Q: The target is an anti-sigma factor antagonist from Actinomycetes: MTTPLEITVQHRDQAAVLAITGEIDMSNADRLRAALEAALLPDEQLVVDLTGVDYLDSSGLAVLLPQARRLRVLASAMLRKTLTVGGLTALTDVEFR

The starting binder is this nanobody: QVQLQESGGGLVQAGGSLRLSCAASGSDISNDEMGWYRQAPGKQREFVAISAVDWEIYAGSVKGRFTISRDNAKNTVYLQMNSLEPEDTAVYYCNVRINGRNYWGQGTQVTVSA

Co-folded model of the target and the binder:
Amino acid sequence: MTTPLEITVQHRDQAAVLAITGEIDMSNADRLRAALEAALLPDEQLVVDLTGVDYLDSSGLAVLLPQARRLRVLASAMLRKTLTVGGLTALTDVEFR
Amino acid sequence: QVQLQESGGGLVQAGGSLRLSCAASGSDISNDEMGWYRQAPGKQREFVAISAVDWEIYAGSVKGRFTISRDNAKNTVYLQMNSLEPEDTAVYYCNVRINGRNYWGQGTQVTVSA
């Protein structure tokens, strides 16, 4: 069975938003990478909305970290330890809600 | 090396449907990510849909109205566009990602009249 993941890519005004719900692990990290690459545009910051994500492991971090300087991240408080220990909060602004 | 040829564009009234095709030659794309992007006049190219072997993703603005599909025997990807709106007017480009590189077709015009 594939880990449940829903991804929506939107372009609003001057920003792209990548809205994600579910869980991110090795079984679906390629889909996250493809969505991230599709949403990133030259000279634009990408908002990655993880507030609907209950679980994210090292494979999900490996997708986000290389692009971190171009991201603004929204996340559930449940991910605070994971994103902090994983180094994302050191590379970009992460807003926990 | 790989070449992509889009077809199926045209003029359609709002509420109508179109089916775009993108035929690939020069490489078997059965295991590659293929997708559709669009560019309206004065705007940046935007993502529409991507198909891979075991997953798909859609832009929020087209989800539920557009469907990407593949026929690997014909080395072809399709975009079925239903419930078209004037805001869908754009040049639609086919894309394939092979070994981390993106290849693009020449584009096909879709015009949706009110």

A: Every structure here comes from a model, and every effect on binding is computed from those structures rather than measured.

Q: Numbering each chain sequentially, the first round makes Y58F and R97S in the binder. Tyr58 grazes target Val9, while Arg97, in CDR3, forms a salt bridge with target Glu37 and lies against the like-charged target Arg33. What happens?

A: Computed binding drops sharply, and the nanobody has no reliable placement on the target. Serine cannot replace the salt bridge, which may matter, but either mutation could be responsible. The starting design remains the parent.

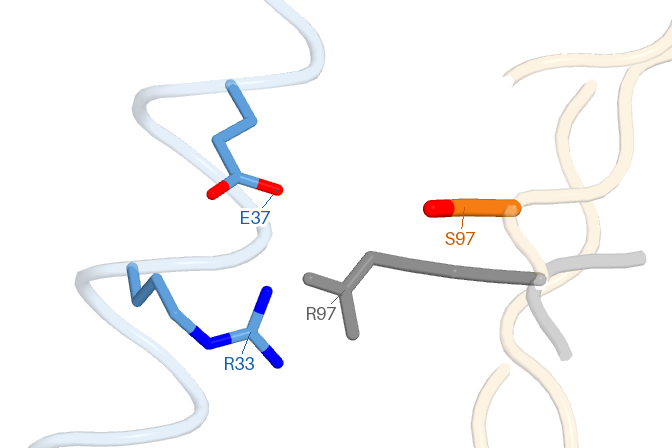
R97S beside target Arg33 and Glu37, with the old side chain gray, the new one orange and target residues blue. Here and below, any dashes link polar atoms that lie close in one sampled model; the description keeps to bonds found in a majority of the models.

Q: What about I57F? Ile57, in CDR2, rests on Arg31, Ala34 and Ala35 of a target helix.

A: Predicted binding is about the same, so the parent stays. The nanobody shifts, putting Phe57 against target Ile7, Thr8, Val9, Leu18 and Ala35. Binder Tyr37 gains contact with target Leu41 and a hydrogen bond to the backbone of target Ala38, while binder Glu33 nears the like-charged target Glu37. These changes may offset one another.

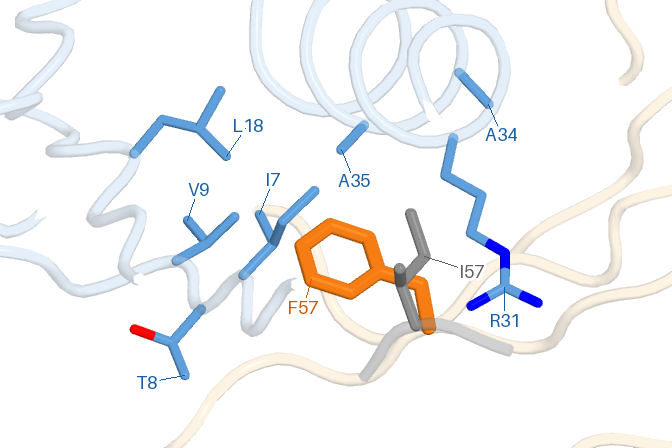
I57F with target Ile7, Thr8, Val9, Leu18, Arg31, Ala34 and Ala35.

Q: Y58G removes the CDR2 side chain at a position that only brushes target Val9. How does it fare?

A: It is a far poorer predicted binder, with no dependable pose. So light a contact does not explain the loss. Perhaps tyrosine supports the nanobody's local structure, which flexible glycine would loosen.

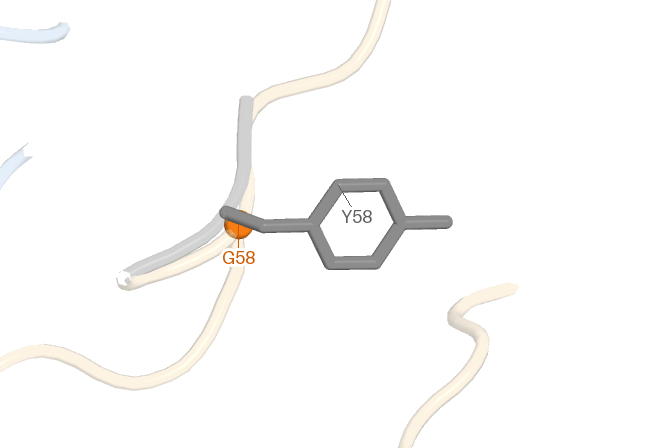
Y58G, with no target residue near enough to draw.

Q: And Y58H with R97N? These replace the tyrosine near target Val9 and the arginine touching target Arg33 and Glu37.

A: The pair brings a large predicted loss, and the binding geometry becomes uncertain. Asparagine is shorter than arginine and uncharged, so it cannot keep the salt bridge, though the histidine may also contribute.

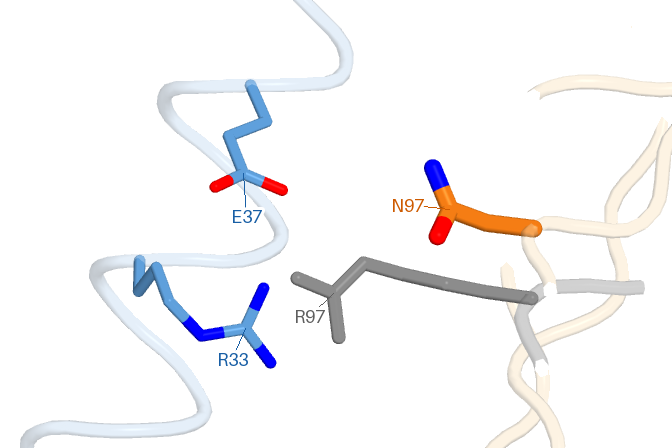
R97N with target Arg33 and Glu37.

Q: Trp55, in CDR2, lies against target Arg31 and Ala34. What does W55Q do?

A: It is predicted to bind worse. The nanobody takes a different pose, in which Gln55 just reaches target Arg80. A flexible, polar side chain probably cannot replace the broad ring on the helix.

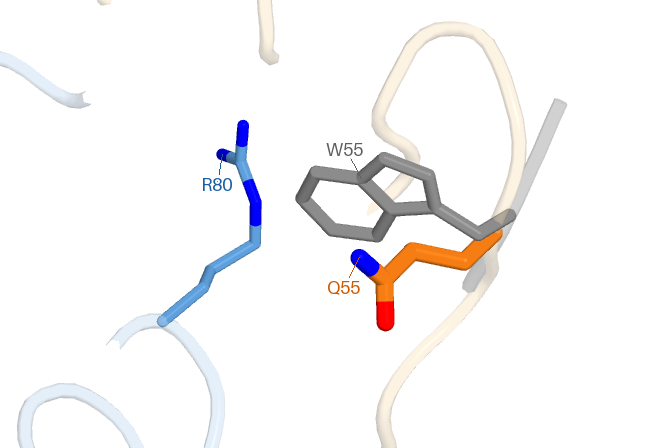
W55Q with target Arg80, the old binder laid onto the new pose.

Q: W55Y puts a different ring in place of the tryptophan on target Arg31 and Ala34. Which way does that go?

A: Computed binding goes down. Tyr55 keeps both contacts and hydrogen-bonds to target Asp30, while binder Glu46 and Arg97 gain packing against target His11 and Glu37, respectively. Binder Glu33 also approaches Asp30, which could be repulsive, but the contacts do not clearly account for the loss.

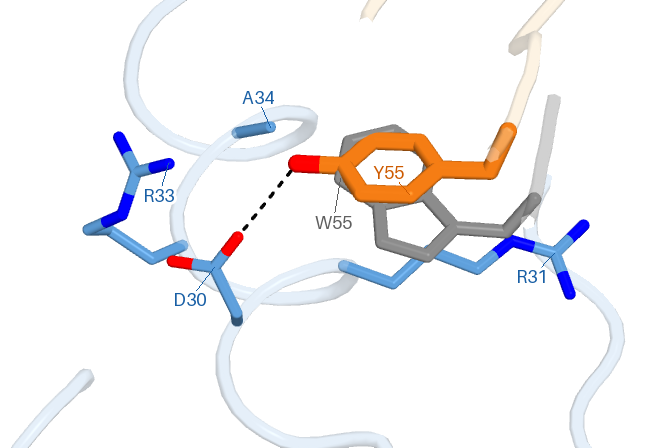
W55Y with target Asp30, Arg31, Arg33 and Ala34.

Q: Next come I50V and Y58D together. Binder Ile50 lightly touches target Ala34 and Ala38, as Tyr58 does target Val9.

A: They are predicted to destabilize the complex greatly, leaving no convincing pose. Valine shortens the reach toward the helix, and aspartate puts a charge where a ring was. Either could do the damage.

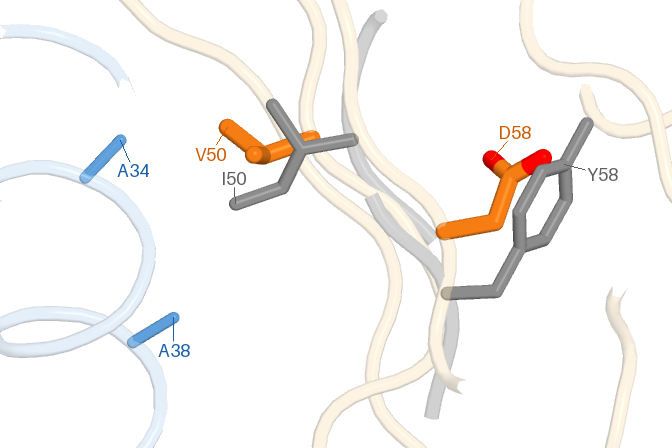
I50V and Y58D with target Ala34 and Ala38.

Q: What of D32N? Asp32, in CDR1, has no lasting contact with the target.

A: Computed binding is essentially unchanged, and the mutation is not kept. Asn32 makes no steady contact either, so this charge seems to matter little to the interface.

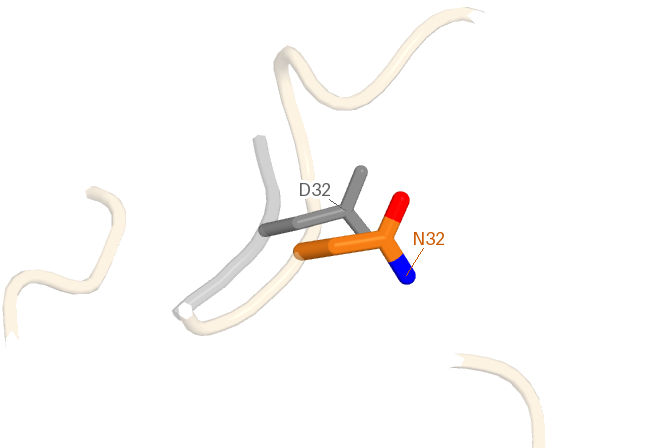
D32N, with no target residue within drawing range.

Q: R97I changes only the binder arginine that lies on target Arg33 and pairs with target Glu37. What is the result?

A: A large predicted loss, with no trustworthy placement. This round isolates position 97, and suggests that a long, positive side chain reaching Glu37 is worth more than any repulsion from target Arg33 costs.

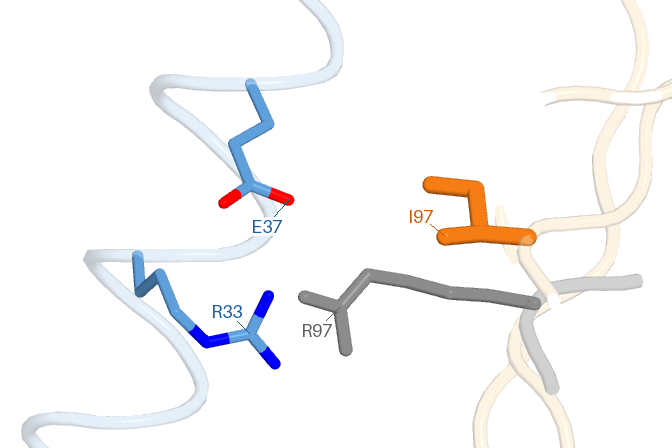
R97I with target Arg33 and Glu37.

Q: How about W55I, swapping the ring on target Arg31 and Ala34 for a branched hydrocarbon?

A: That variant is predicted to bind much worse and settles into no clear pose. Being hydrophobic is apparently not enough here, since isoleucine lacks the flat face that a ring can lay along an arginine.

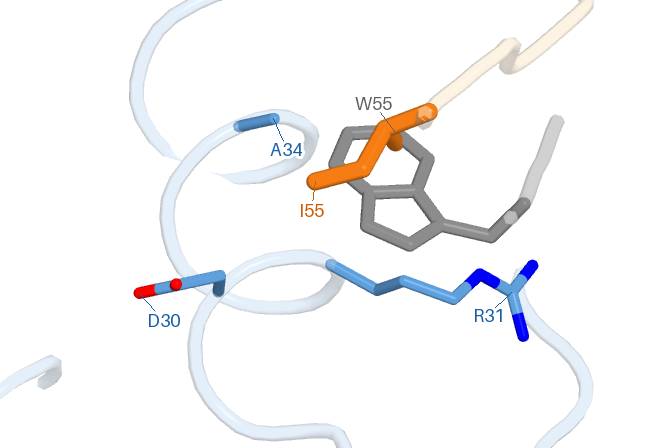
W55I with target Asp30, Arg31 and Ala34.

Q: W55M offers a longer, unbranched chain at that same contact with target Arg31 and Ala34. How does it compare with the parent?

A: Computed binding again falls steeply, and the pose is unresolved. Flexibility does not seem to substitute for an aromatic surface.

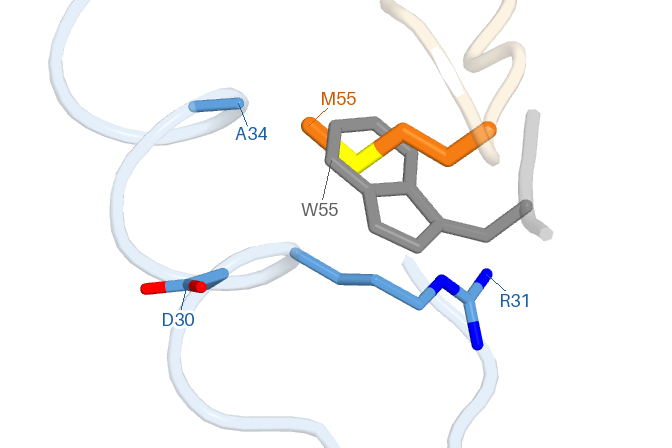
W55M with target Asp30, Arg31 and Ala34.

Q: What about E33F plus Y58K? Glu33, in CDR1, has a salt bridge to target Arg33, and binder Tyr58 skims target Val9.

A: This is a much poorer predicted binder, without a credible pose. Phenylalanine cannot form the bridge, but every variant so far that replaces Tyr58 fares badly too, so the loss cannot be pinned on position 33.

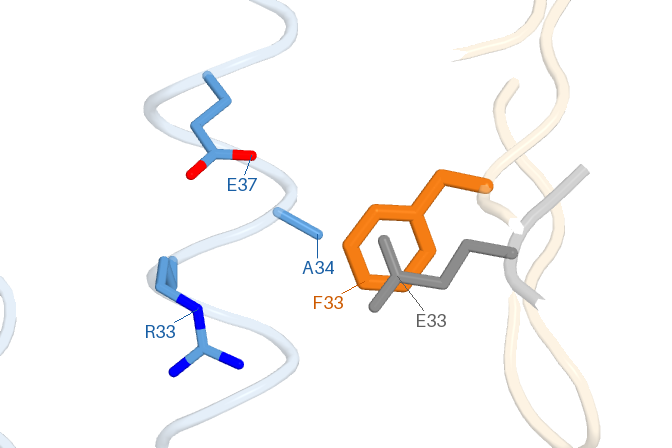
E33F with target Arg33, Ala34 and Glu37.

Q: And W55F, another substitute for the tryptophan against target Arg31 and Ala34?

A: It gives a predicted gain and becomes the parent. Phe55 keeps both contacts, and binder Tyr37 gains a hydrogen bond to the backbone of target Ala38. Binder Ile57 leaves target Arg31, and binder Glu33 now sits near the negative target Asp30 and Glu37. A compact ring without tyrosine's hydroxyl may let the nanobody seat better on the helix.

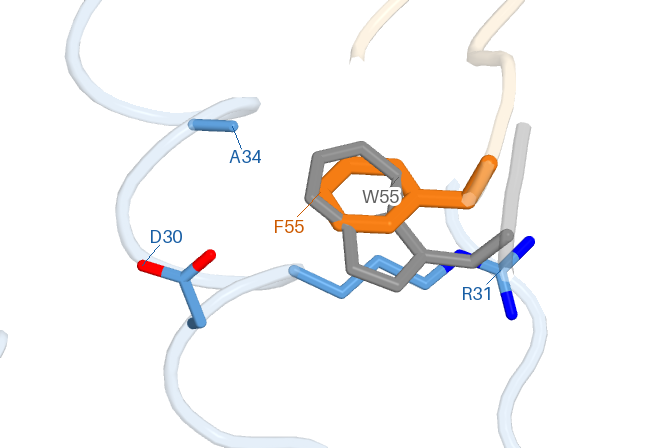
W55F with target Asp30, Arg31 and Ala34.

Q: On this new parent, what do E33D and F55V do? Binder Glu33 pairs with target Arg33 near those acidic residues, and Phe55 covers target Arg31 and Ala34.

A: Computed binding goes far down. Asp33 keeps the salt bridge and remains near target Glu37, while Val55 touches Arg31 but loses Ala34. Losing the ring is a plausible cause, although this round does not separate the mutations.

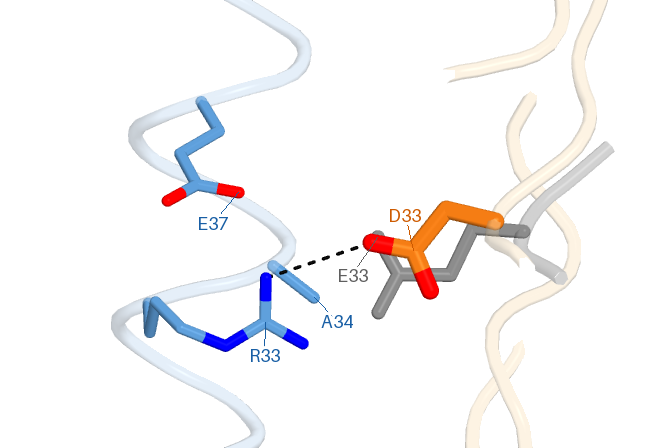
E33D with target Arg33, Ala34 and Glu37.

Q: Binder Ile57 now sits on target Ala34 and Ala35. What follows from I57N?

A: The complex is predicted to be strongly destabilized, and no reliable arrangement emerges. Alanine methyl groups offer an amide no hydrogen-bonding partners. Since phenylalanine is tolerated here in the starting design, the position probably needs a nonpolar side chain.

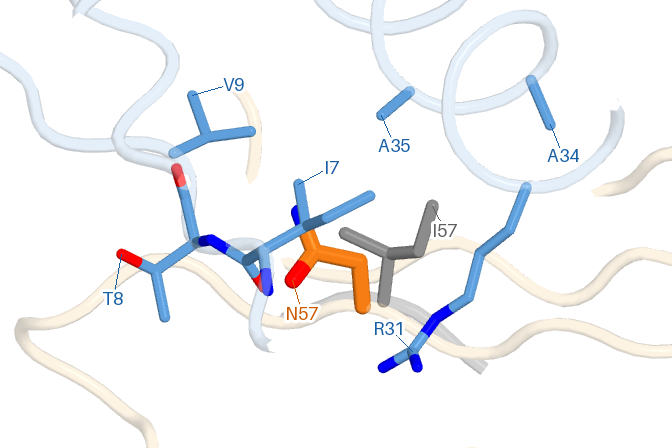
I57N laid onto the earlier design's pose, with target Ile7, Thr8, Val9, Arg31, Ala34 and Ala35.

Q: Now E33R with M34A. Binder Glu33 bridges to target Arg33 close to target Asp30 and Glu37, while binder Met34 has no steady target contact. What is the effect?

A: The variant is predicted to bind better, and both mutations join the parent. The binder's new Arg33 lies against target Ala34 and forms a salt bridge with target Glu37, while the binder's Ala34 makes no steady contact. Turning repulsion from Glu37 into attraction is a likely reason, but an indirect effect of M34A cannot be excluded.

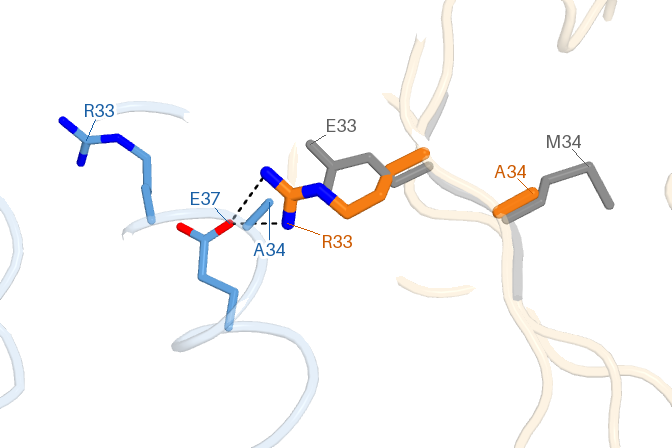
E33R and M34A with target Arg33, Ala34 and Glu37.

Q: In that background, what does F55I do at the contact with target Arg31 and Ala34?

A: It causes a large predicted loss. Ile55 still touches both residues, but binder Arg33 loses its packing against target Ala34. The ring may provide a better fit and help position neighboring parts of the interface.

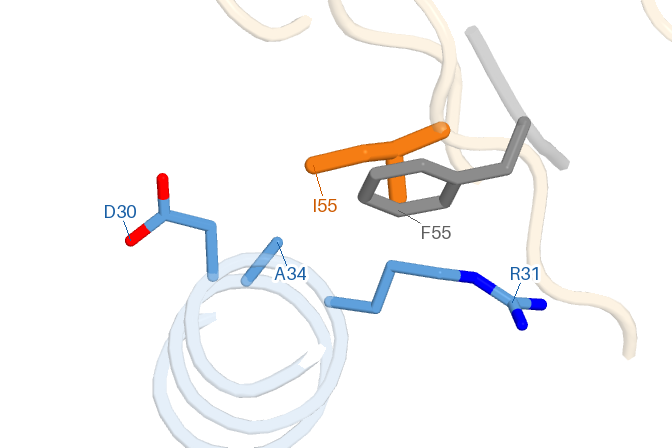
F55I with target Asp30, Arg31 and Ala34.

Q: What about F55Y with I57P? Phe55 lies on target Arg31 and Ala34, and Ile57 on target Ala35.

A: Predicted binding is far worse, with no well-defined pose. Proline may distort the CDR2 backbone, and tyrosine at 55 is already unfavorable in the starting design, so both could contribute.

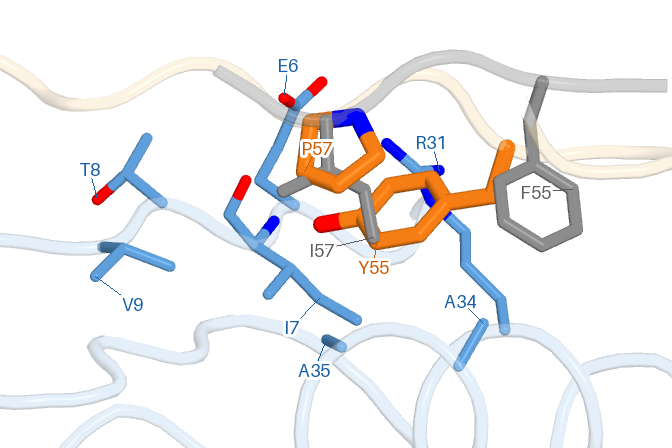
F55Y and I57P laid onto the earlier design's pose, with target Glu6, Ile7, Thr8, Val9, Arg31, Ala34 and Ala35.

Q: And I50L? In the current parent, Ile50 is packed against target Ala34 and Ala38.

A: Computed binding goes up, and the mutation is kept. Leu50 packs only against Ala34, so the contacts alone do not explain the gain. Leucine branches farther from the backbone, which may make for an easier fit.

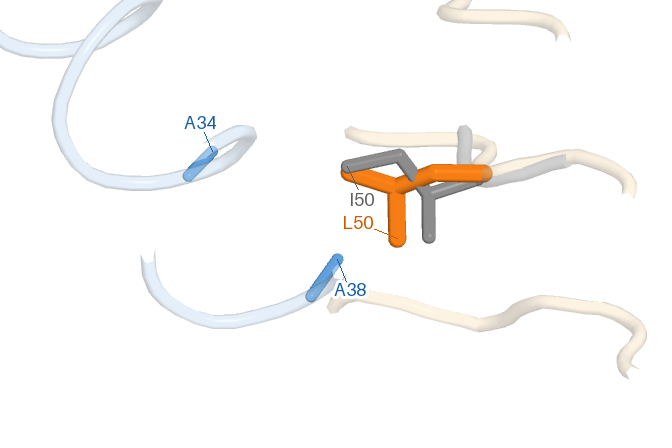
I50L with target Ala34 and Ala38.

Q: Which design is best overall?

A: The one carrying E33R, M34A, I50L and W55F, which has a confidently modelled interface and is predicted to bind far better than the start: QVQLQESGGGLVQAGGSLRLSCAASGSDISNDRAGWYRQAPGKQREFVALSAVDFEIYAGSVKGRFTISRDNAKNTVYLQMNSLEPEDTAVYYCNVRINGRNYWGQGTQVTVSA

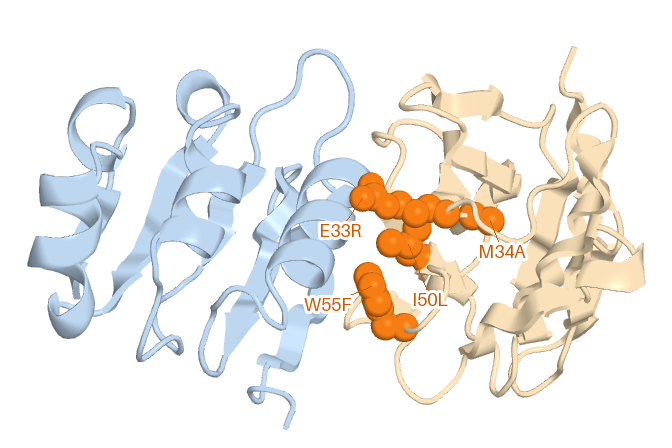
The whole final complex, with the target pale blue, the binder pale orange and side chains that differ from the start as orange spheres.

Q: What does this target want from a binder?

A: The predictions favor nonpolar cover for its alanine-rich helix. Binder Phe55 lies on target Arg31 and Ala34, Leu50 on target Ala34, and Ile57 on target Ala35. They also favor positive charge facing target Glu37, supplied by binder Arg97 and Arg33, though the latter's gain is seen only together with M34A.

In the model, binder Tyr58 and Gly60 form backbone hydrogen bonds with the target strand at Val9, and binder Phe47 spans target Val9 and Ala38. Binder Tyr37 meets target Ala38 and Leu41, Glu46 touches target His11, and Lys63 pairs with target Glu6. These framework positions are never mutated, so their preferences remain open.

The predictions argue for keeping Tyr58 and Arg97, avoiding asparagine and perhaps proline at 57, and choosing a plain phenyl ring at 55, where aliphatic side chains fare worst and glutamine and tyrosine also lose ground.